The target is a dual specificity protein phosphatase from Clupeocephala.

Target sequence: MSGSSQRQDLVLIKELELILDSSSLELTPVDEVWPNLYIGNVAVAQNRKTLHKLGITHVLNAAHSKQGSIGDQSFYGNTCVYFGIPAEDSDHFDLSQYFKPAADFIHKGLKSKDGKVLVHCIMGVSRSATLVLVYLMLRQRLSLRDALKSVVQKRAIYPNRNFLSLLLKLDERLTFRRRFCPLL

Starting minibinder sequence: MSKVKLYYYIHTALQKIIDKQREKMRASGAKELTPEQRDIVDKAQAIQPSLVVEGGVTKEQMRLAIKLLRESDDAEKFPELIEAIKEAIAQ

Folding the sequences together gives this model.
């Protein structure tokens, strides 16, 4: 991005951070942030009793480890459909390569009979929150700002600045596509 | 700083410390962490689950986190976090 575009992105990121920082919600282990869609921490994702009580049928783990140490399909067996994304909560990780597959997994889960989807990472505030925002943008066609306002009312979340930048890029691309799709 | 933000930042900083030890191991060509590196990683990893679960982290674990942060390679990046932890210990 050009220097002028980077400065505009920083202003927009700070505006989003003001929305995030205005939340007075306490962090709970798991919250329903959209009908049948949950964001939670790793402890909830590994608690079979809680998952059964909530009726979770699909688990998206945004902190997947190759060793399966924080969950894998074998942990859930036949009780939940599992999708692991080995995302890092870092300044440089390109989470955008997983935006479409994550949104598709969430959508398929919510469309299934009695489907309820848990999206989690370690603390349930950055990686998992980002992927839920992406779902709302891609599949529920919300703007980034509207998606953020919707989720922040239900759960305290803190996507890192790298992820906020990726979300802004997605928001810009969706705005352009929806306005000019027949001509491009 | 809210408790949510504090716990998130502690967890993230401890992960950076763990990752740094593994980087040092790889840079040296070693297949295993040294006993000193392993001790650092084990201590950080013992704290991280307490930051996730209800019931929380103890004051002793918070003091250990401060020690790990001060002794880390990136200690100059953590003064604000250390002060926030100290405030949480003091209540």
């Amino acid at each position: 991005m050009s220097g002028s575009s980077q400065r505009q992105d920083l202003v927009l990121i700070k505006e989003l951070e003001l929305i995030l920082d205005s939340s007075s919600l306490e962090l709970t282990p798991v919250d329903e942030v959209w009908p049948n869609l949950y964001i939670g921490n790793v402890a909830v994702a590994q608690n079979r009793k809680t998952l059964h009580k909530l009726g979770i049928t699909h688990v998206l783990n945004a902190a997947h480890s190759k060793q399966g140490s924080i969950g894998d399909q074998s942990f859930y067996g036949n009780t939940c459909v599992y999708f692991g994304i080995p995302a890092e909560d870092s300044d440089h990780f390109d989470l955008s390569q997983y935006f479409k597959p994550a949104a598709d997994f969430i959508h398929k889960g919510l469309k299934s009979k009695d489907g309820k989807v848990l999206v989690h990472c370690i603390m349930g505030v950055s990686r998992s929150a980002t992927l839920v925002l992406v779902y709302l943008m891609l599949r529920q066609r919300l703007s980034l700002r509207d998606a953020l306002k919707s989720v922040v009312q239900k759960r305290a979340i803190y996507p890192n600045r790298n992820f906020l930048s990726l979300l802004l890029k997605l928001d810009e691309r969706l705005t352009f596509r929806r306005r000019f799709c027949p001509l491009l | 700083m809210s408790k949510v933000k504090l716990y998130y930042y502690i967890h993230t900083a401890l992960q950076k410390i763990i990752d740094k030890q593994r980087e040092k191991m790889r840079a040296s060509g070693a297949k295993e962490l040294t006993p000193e590196q392993r001790d650092i990683v084990d201590k950080a990893q013992a704290i991280q689950p307490s930051l996730v679960v209800e019931g929380g982290v103890t004051k002793e674990q918070m003091r250990l986190a401060i020690k790990l942060l001060r002794e880390s390679d990136d200690a100059e990046k953590f003064p604000e976090l250390i002060e926030a932890i100290k405030e949480a210990i003091a209540q």

All structures and binding outcomes here are computed, not measured.

## Mutant 1

Problem: The binder takes Val4 to Phe, Val52 to Trp and Val53 to Ile. Val4 rests against the target's Leu27, Ala156 and Tyr158, Val52 makes a backbone hydrogen bond to its Asn41, and Val53 has no steady contact. Gain, loss, or wash?

Solution: A large predicted loss. No reliable bound arrangement emerges. The aromatic rings may be too bulky for the valine sites, but no single mutation can be blamed.

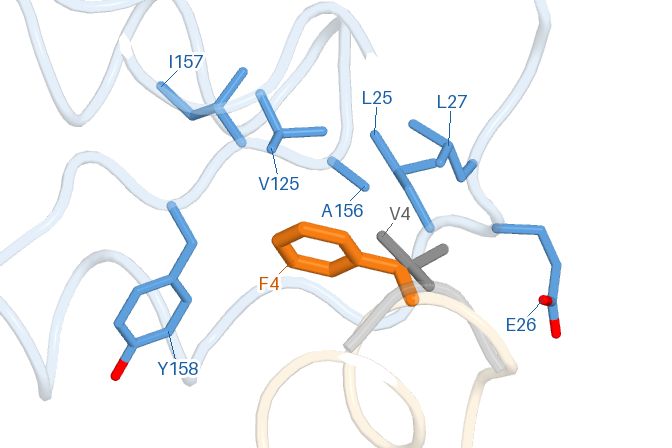
Val4 to Phe near target Leu27, Ala156 and Tyr158, with the old side chain gray, the new one orange and target residues blue. Dashes in these pictures mark polar contacts in a single prediction; only those that persist from model to model count as bonds in the text.

## Mutant 2

Problem: Ser2 to Phe, Val4 to Met and Val52 to Tyr alter a binder loop residue that grazes target Tyr158, plus the same two contacting valines. Does this mutant retain less affinity than the running best?

Solution: Yes, it is predicted to retain far less. The binder cannot be placed with confidence. Crowding is again plausible, though the three effects cannot be separated.

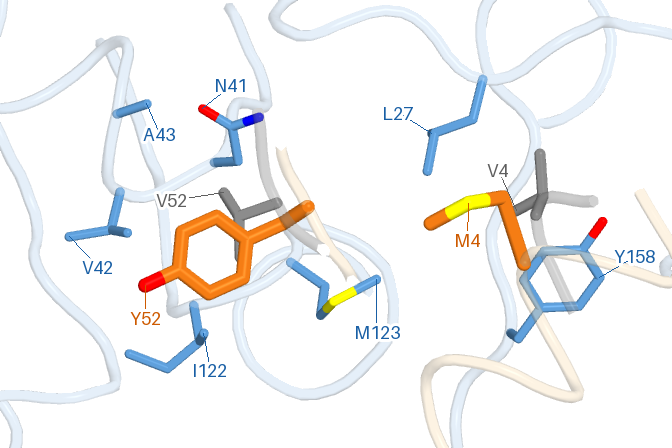
Val52 to Tyr and Val4 to Met, with target Leu27, Asn41, Ile122 and Tyr158.

## Mutant 3

Problem: Thr12, in the binder's first helix, only brushes target Asp89. What is the binding consequence of Thr12 to Gln?

Solution: Enhanced predicted binding, and this mutant becomes the running best. Gln12 hydrogen bonds to the backbone of Asp89. Its longer side chain probably lets the amide reach a target loop that threonine could scarcely touch.

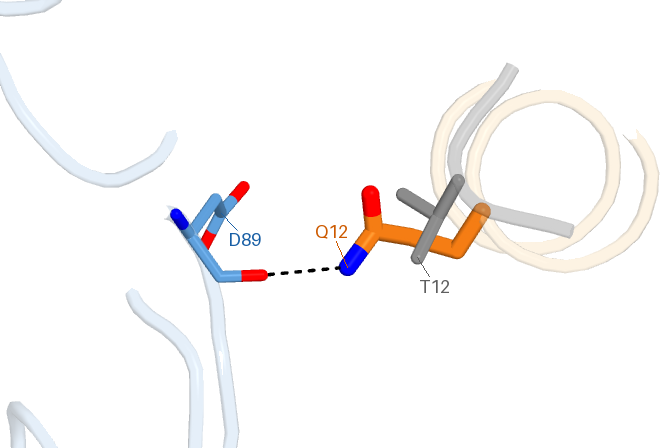
Thr12 to Gln beside target Asp89.

## Mutant 4

Problem: Lys5, in the binder's first helix, forms a salt bridge with target Asp21 and lies against Tyr158. Would Lys5 to Val tighten or loosen the grip?

Solution: Loosen it greatly, by prediction. No convincing complex is found. Short, uncharged valine cannot form the salt bridge, which probably helps anchor this helix.

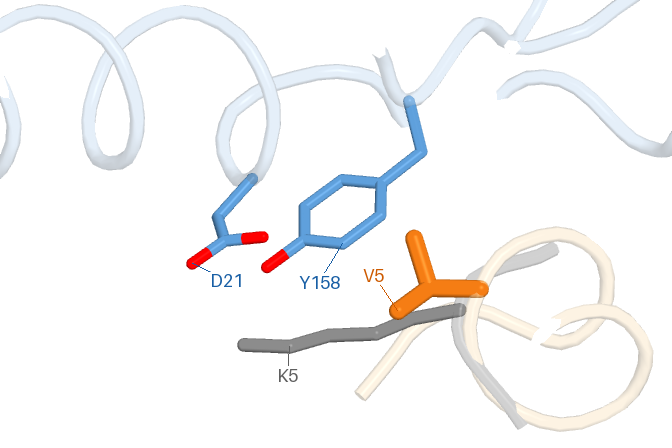
Lys5 to Val, laid onto the earlier design's pose, with target Asp21 and Tyr158.

## Mutant 5

Problem: Gln12 to Tyr replaces the binder's hydrogen-bonding partner for the backbone of target Asp89. Is this mutant predicted to bind more strongly?

Solution: No, it is expected to bind more weakly. Tyr12 only skims the target's Asp89, Ser90 and Asp91. Binder Leu51 gains contact with target Met123, but that apparently does not repay the lost hydrogen bond.

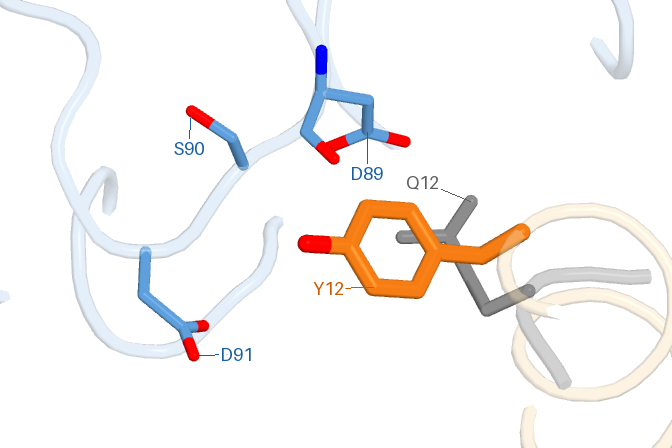
Gln12 to Tyr near target Asp89, Ser90 and Asp91.

## Mutant 6

Problem: His11, in the binder's first helix, leans on target Met123. A quick check on His11 to Ile: gain, loss, or wash?

Solution: A large computed loss. With no trustworthy placement of the binder, contacts cannot explain it. Perhaps the flat histidine ring fits against methionine in a way that branched isoleucine cannot.

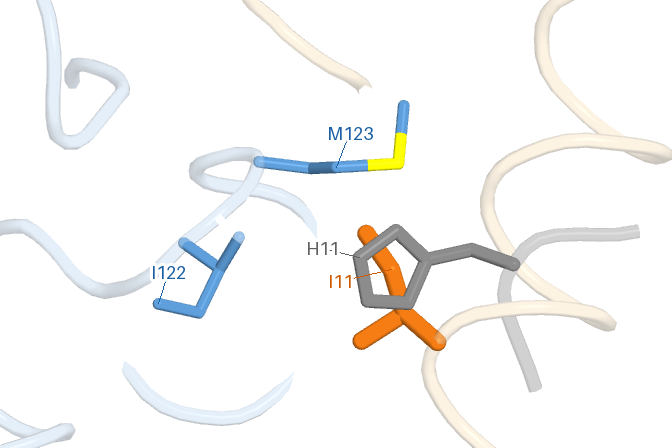
His11 to Ile with target Ile122 and Met123.

## Mutant 7

Problem: The binder takes Tyr7 to Lys in its first helix, with Val53 to Ala and Glu54 to Asp in its second. Tyr7 grazes target Met123, Val53 grazes target Asn41, and Glu54 has no steady partner. Does this mutant retain less affinity than the running best?

Solution: Yes, its predicted affinity is lower. Lys7 still grazes Met123, Ala53 makes no lasting contact, and Asp54 meets target Pro29. These small changes do not clearly explain the decline.

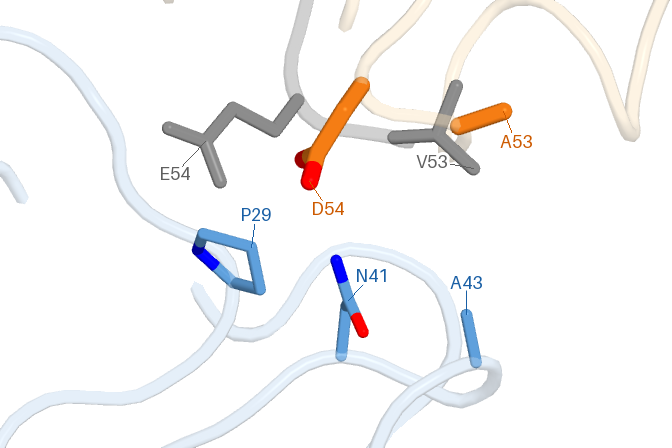
Glu54 to Asp and Val53 to Ala, with target Pro29, Asn41 and Ala43.

## Mutant 8

Problem: Lys5 to Asp reverses the charge of the binder residue that pairs with target Asp21 and touches Tyr158. What does that mean for binding?

Solution: Sharply reduced predicted binding. The complex has no dependable structure. Aspartate would likely repel Asp21, and together with the valine result this suggests that position 5 needs a long, positive side chain.

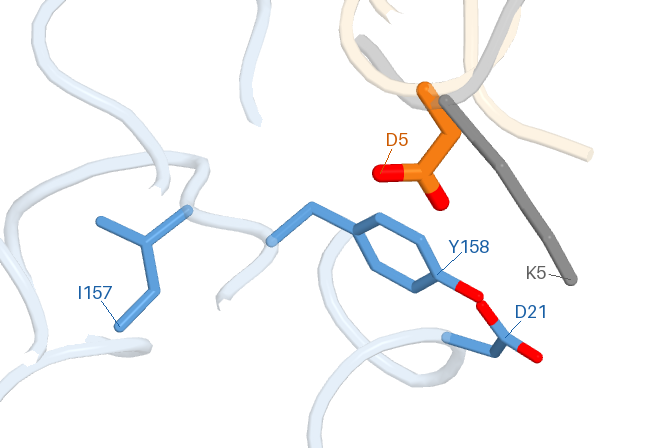
Lys5 to Asp, laid onto the earlier design's pose, with target Asp21, Ile157 and Tyr158.

## Mutant 9

Problem: Lys5 to Arg puts a different positive group on the binder opposite the target's Asp21 and Tyr158. Would it tighten or loosen the grip?

Solution: Tighten it greatly, as modelled, so Arg5 joins Gln12 in the running best. Arg5 forms salt bridges with both Glu17 and Asp21 on a target helix and lies against Glu17 and Tyr158. Binder Ser2 gains hydrogen bonds to Asp21, and binder Val4 now touches target Ile157. Arginine's broad guanidinium group probably spans two acids where lysine reached one, outweighing the like charge of nearby target Arg161.

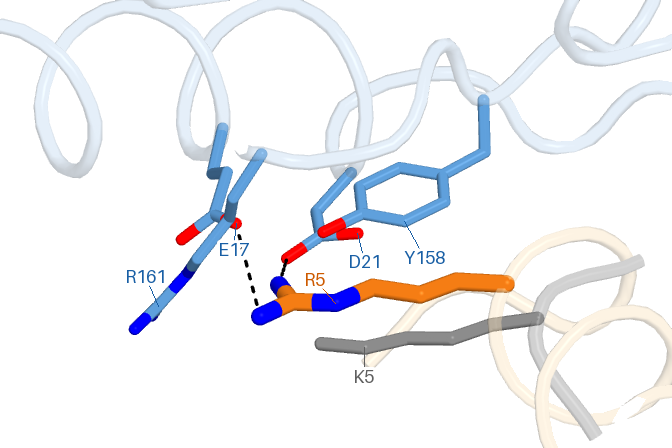
Lys5 to Arg among target Glu17, Asp21, Tyr158 and Arg161.

## Mutant 10

Problem: In the running best, Tyr9 of the first helix rests on target Tyr158 and hydrogen bonds to it. Is the Tyr9 to Phe mutant predicted to bind more strongly?

Solution: No, its computed binding is weaker. Phe9 stays against Tyr158 without the hydrogen bond, and binder Arg5 loses its packing against target Glu17. Since only a hydroxyl is removed, that group likely helps hold this patch together.

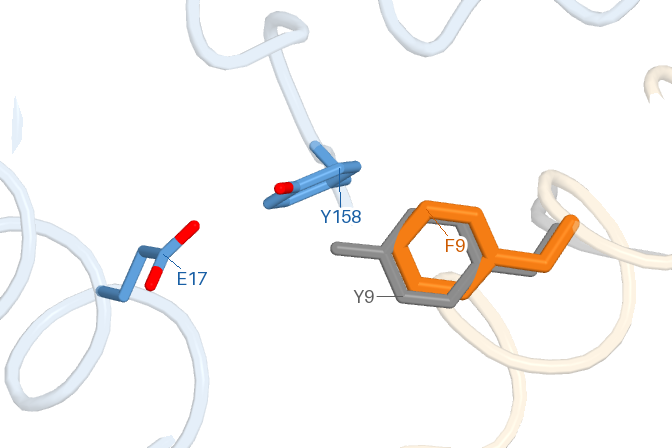
Tyr9 to Phe with target Glu17 and Tyr158.

## Mutant 11

Problem: Ala13, in the binder's first helix, has no steady contact with the target. Is Ala13 to Gly a gain, a loss, or a wash?

Solution: A predicted wash, so the running best keeps alanine. Gly13 also lacks a partner, suggesting that the methyl group adds little to the interface.

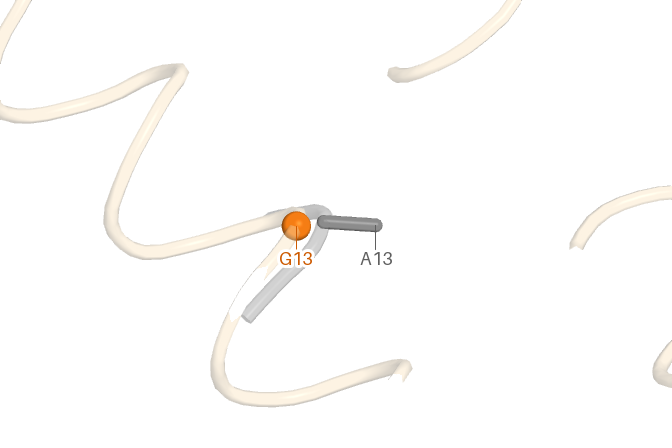
Ala13 to Gly, with no target residue close enough to draw.

## Mutant 12

Problem: The binder takes Ala13 to Gly, Leu51 to Phe and Asp74 to Glu. Leu51, in the second helix, lightly touches the target's Leu27 and Met123, while Ala13 and the loop residue Asp74 have no steady contacts. Does this mutant retain less affinity than the running best?

Solution: No, it is predicted to hold more, and all three mutations are carried forward. Phe51 settles against Met123, and binder Val52 gains packing with the target's Asn41 and Ala43. Gly13 and Glu74 stay unengaged. Aromatic rings pair well with methionine, making Phe51 a plausible contributor, but it is not tested alone.

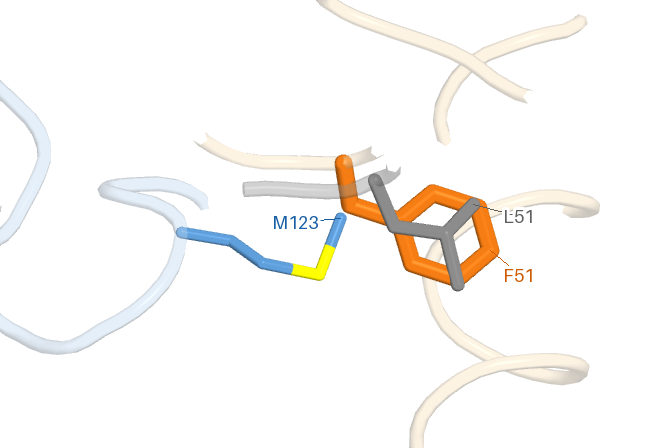
Leu51 to Phe beside target Met123.

## Mutant 13

Problem: The binder's loop residue Ser2 now sits against target Asp21, hydrogen bonding through both backbone and side chain. How does Ser2 to Met affect binding?

Solution: Predicted binding is greatly reduced. Met2 finds no stable contact and the binder shifts. Its Lys3 loses a salt bridge with target Glu26, and its Val4 trades the target's Val125 and Ile157 for Tyr158, although Arg5 gains packing against Asp21. The small, polar serine probably pins this end of the binder in place.

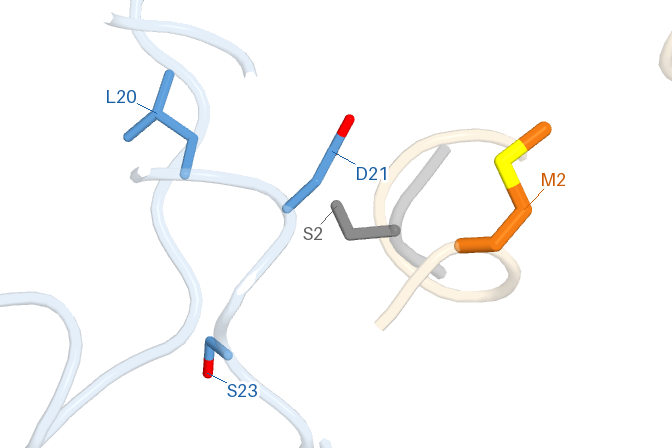
Ser2 to Met near target Leu20, Asp21 and Ser23.

## Mutant 14

Problem: Binder Gln12 lies against target Asp89 and hydrogen bonds to its backbone. Would Gln12 to His tighten or loosen the grip?

Solution: Loosen it markedly, in the prediction. His12 still touches and hydrogen bonds to Asp89, but the bond is no longer to the backbone. Binder Tyr8 loses contact with target Val125, and binder Val52 with target Ala43. Flexible glutamine seems to reach that backbone in a way that threonine, tyrosine and histidine do not.

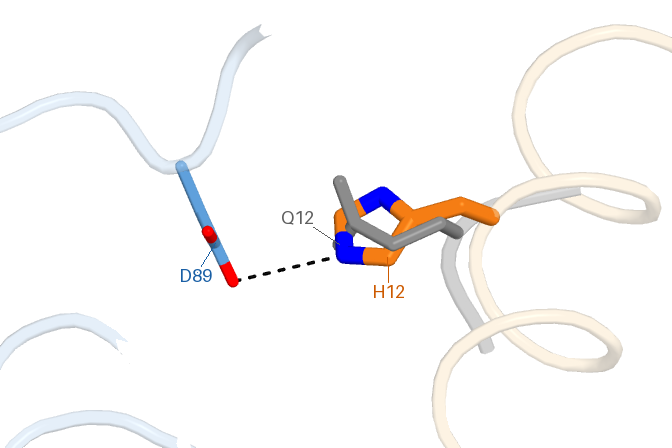
Gln12 to His beside target Asp89.

## Mutant 15

Problem: Binder Arg5 bridges the target's Glu17 and Asp21 and rests on Tyr158. Is the Arg5 to Lys mutant predicted to bind more strongly?

Solution: No, it is expected to bind far more weakly. Lys5 keeps Asp21 and Tyr158 but not Glu17, the binder shifts, and its Ser2 lets go of Asp21. This mirrors mutant 9 and suggests that arginine's shape matters beyond its charge.

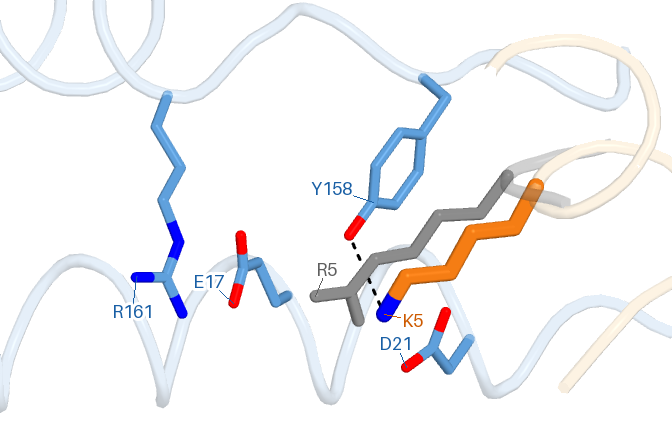
Arg5 to Lys among target Glu17, Asp21, Tyr158 and Arg161.

## What the predictions favor

The overall best is mutant 12, predicted to bind far better than the start. It carries Lys5 to Arg, Thr12 to Gln, Ala13 to Gly, Leu51 to Phe and Asp74 to Glu.

Final sequence: MSKVRLYYYIHQGLQKIIDKQREKMRASGAKELTPEQRDIVDKAQAIQPSFVVEGGVTKEQMRLAIKLLRESDEAEKFPELIEAIKEAIAQ

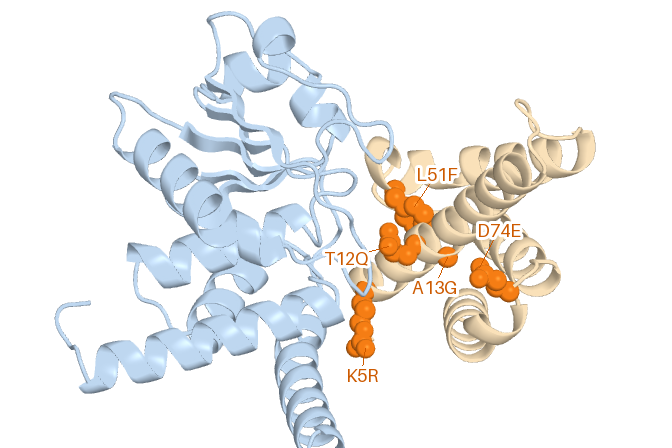
The final complex, with the target pale blue, the binder pale orange and side chains that differ from the start as orange spheres.

The binder's first helix and the loop before it carry most of the modelled interface. The predictions favor arginine at position 5 for target Glu17 and Asp21, serine at 2 for Asp21, tyrosine at 9 for Tyr158, histidine at 11 for Met123, and glutamine at 12 for the Asp89 backbone.

Other binder residues make contacts but are not tested singly. Lys3 pairs with target Glu26, Tyr8 hydrogen bonds to Asp89 and Asn160, Phe51 covers Met123, and compact valines at 4 and 52 sit by Leu27 and Asn41, respectively.

The predictions argue against shortening or reversing the charge of residue 5, putting rings at 12, trading the polar groups at 2, 9 or 11 for nonpolar ones and, less certainly, enlarging both contacting valines together.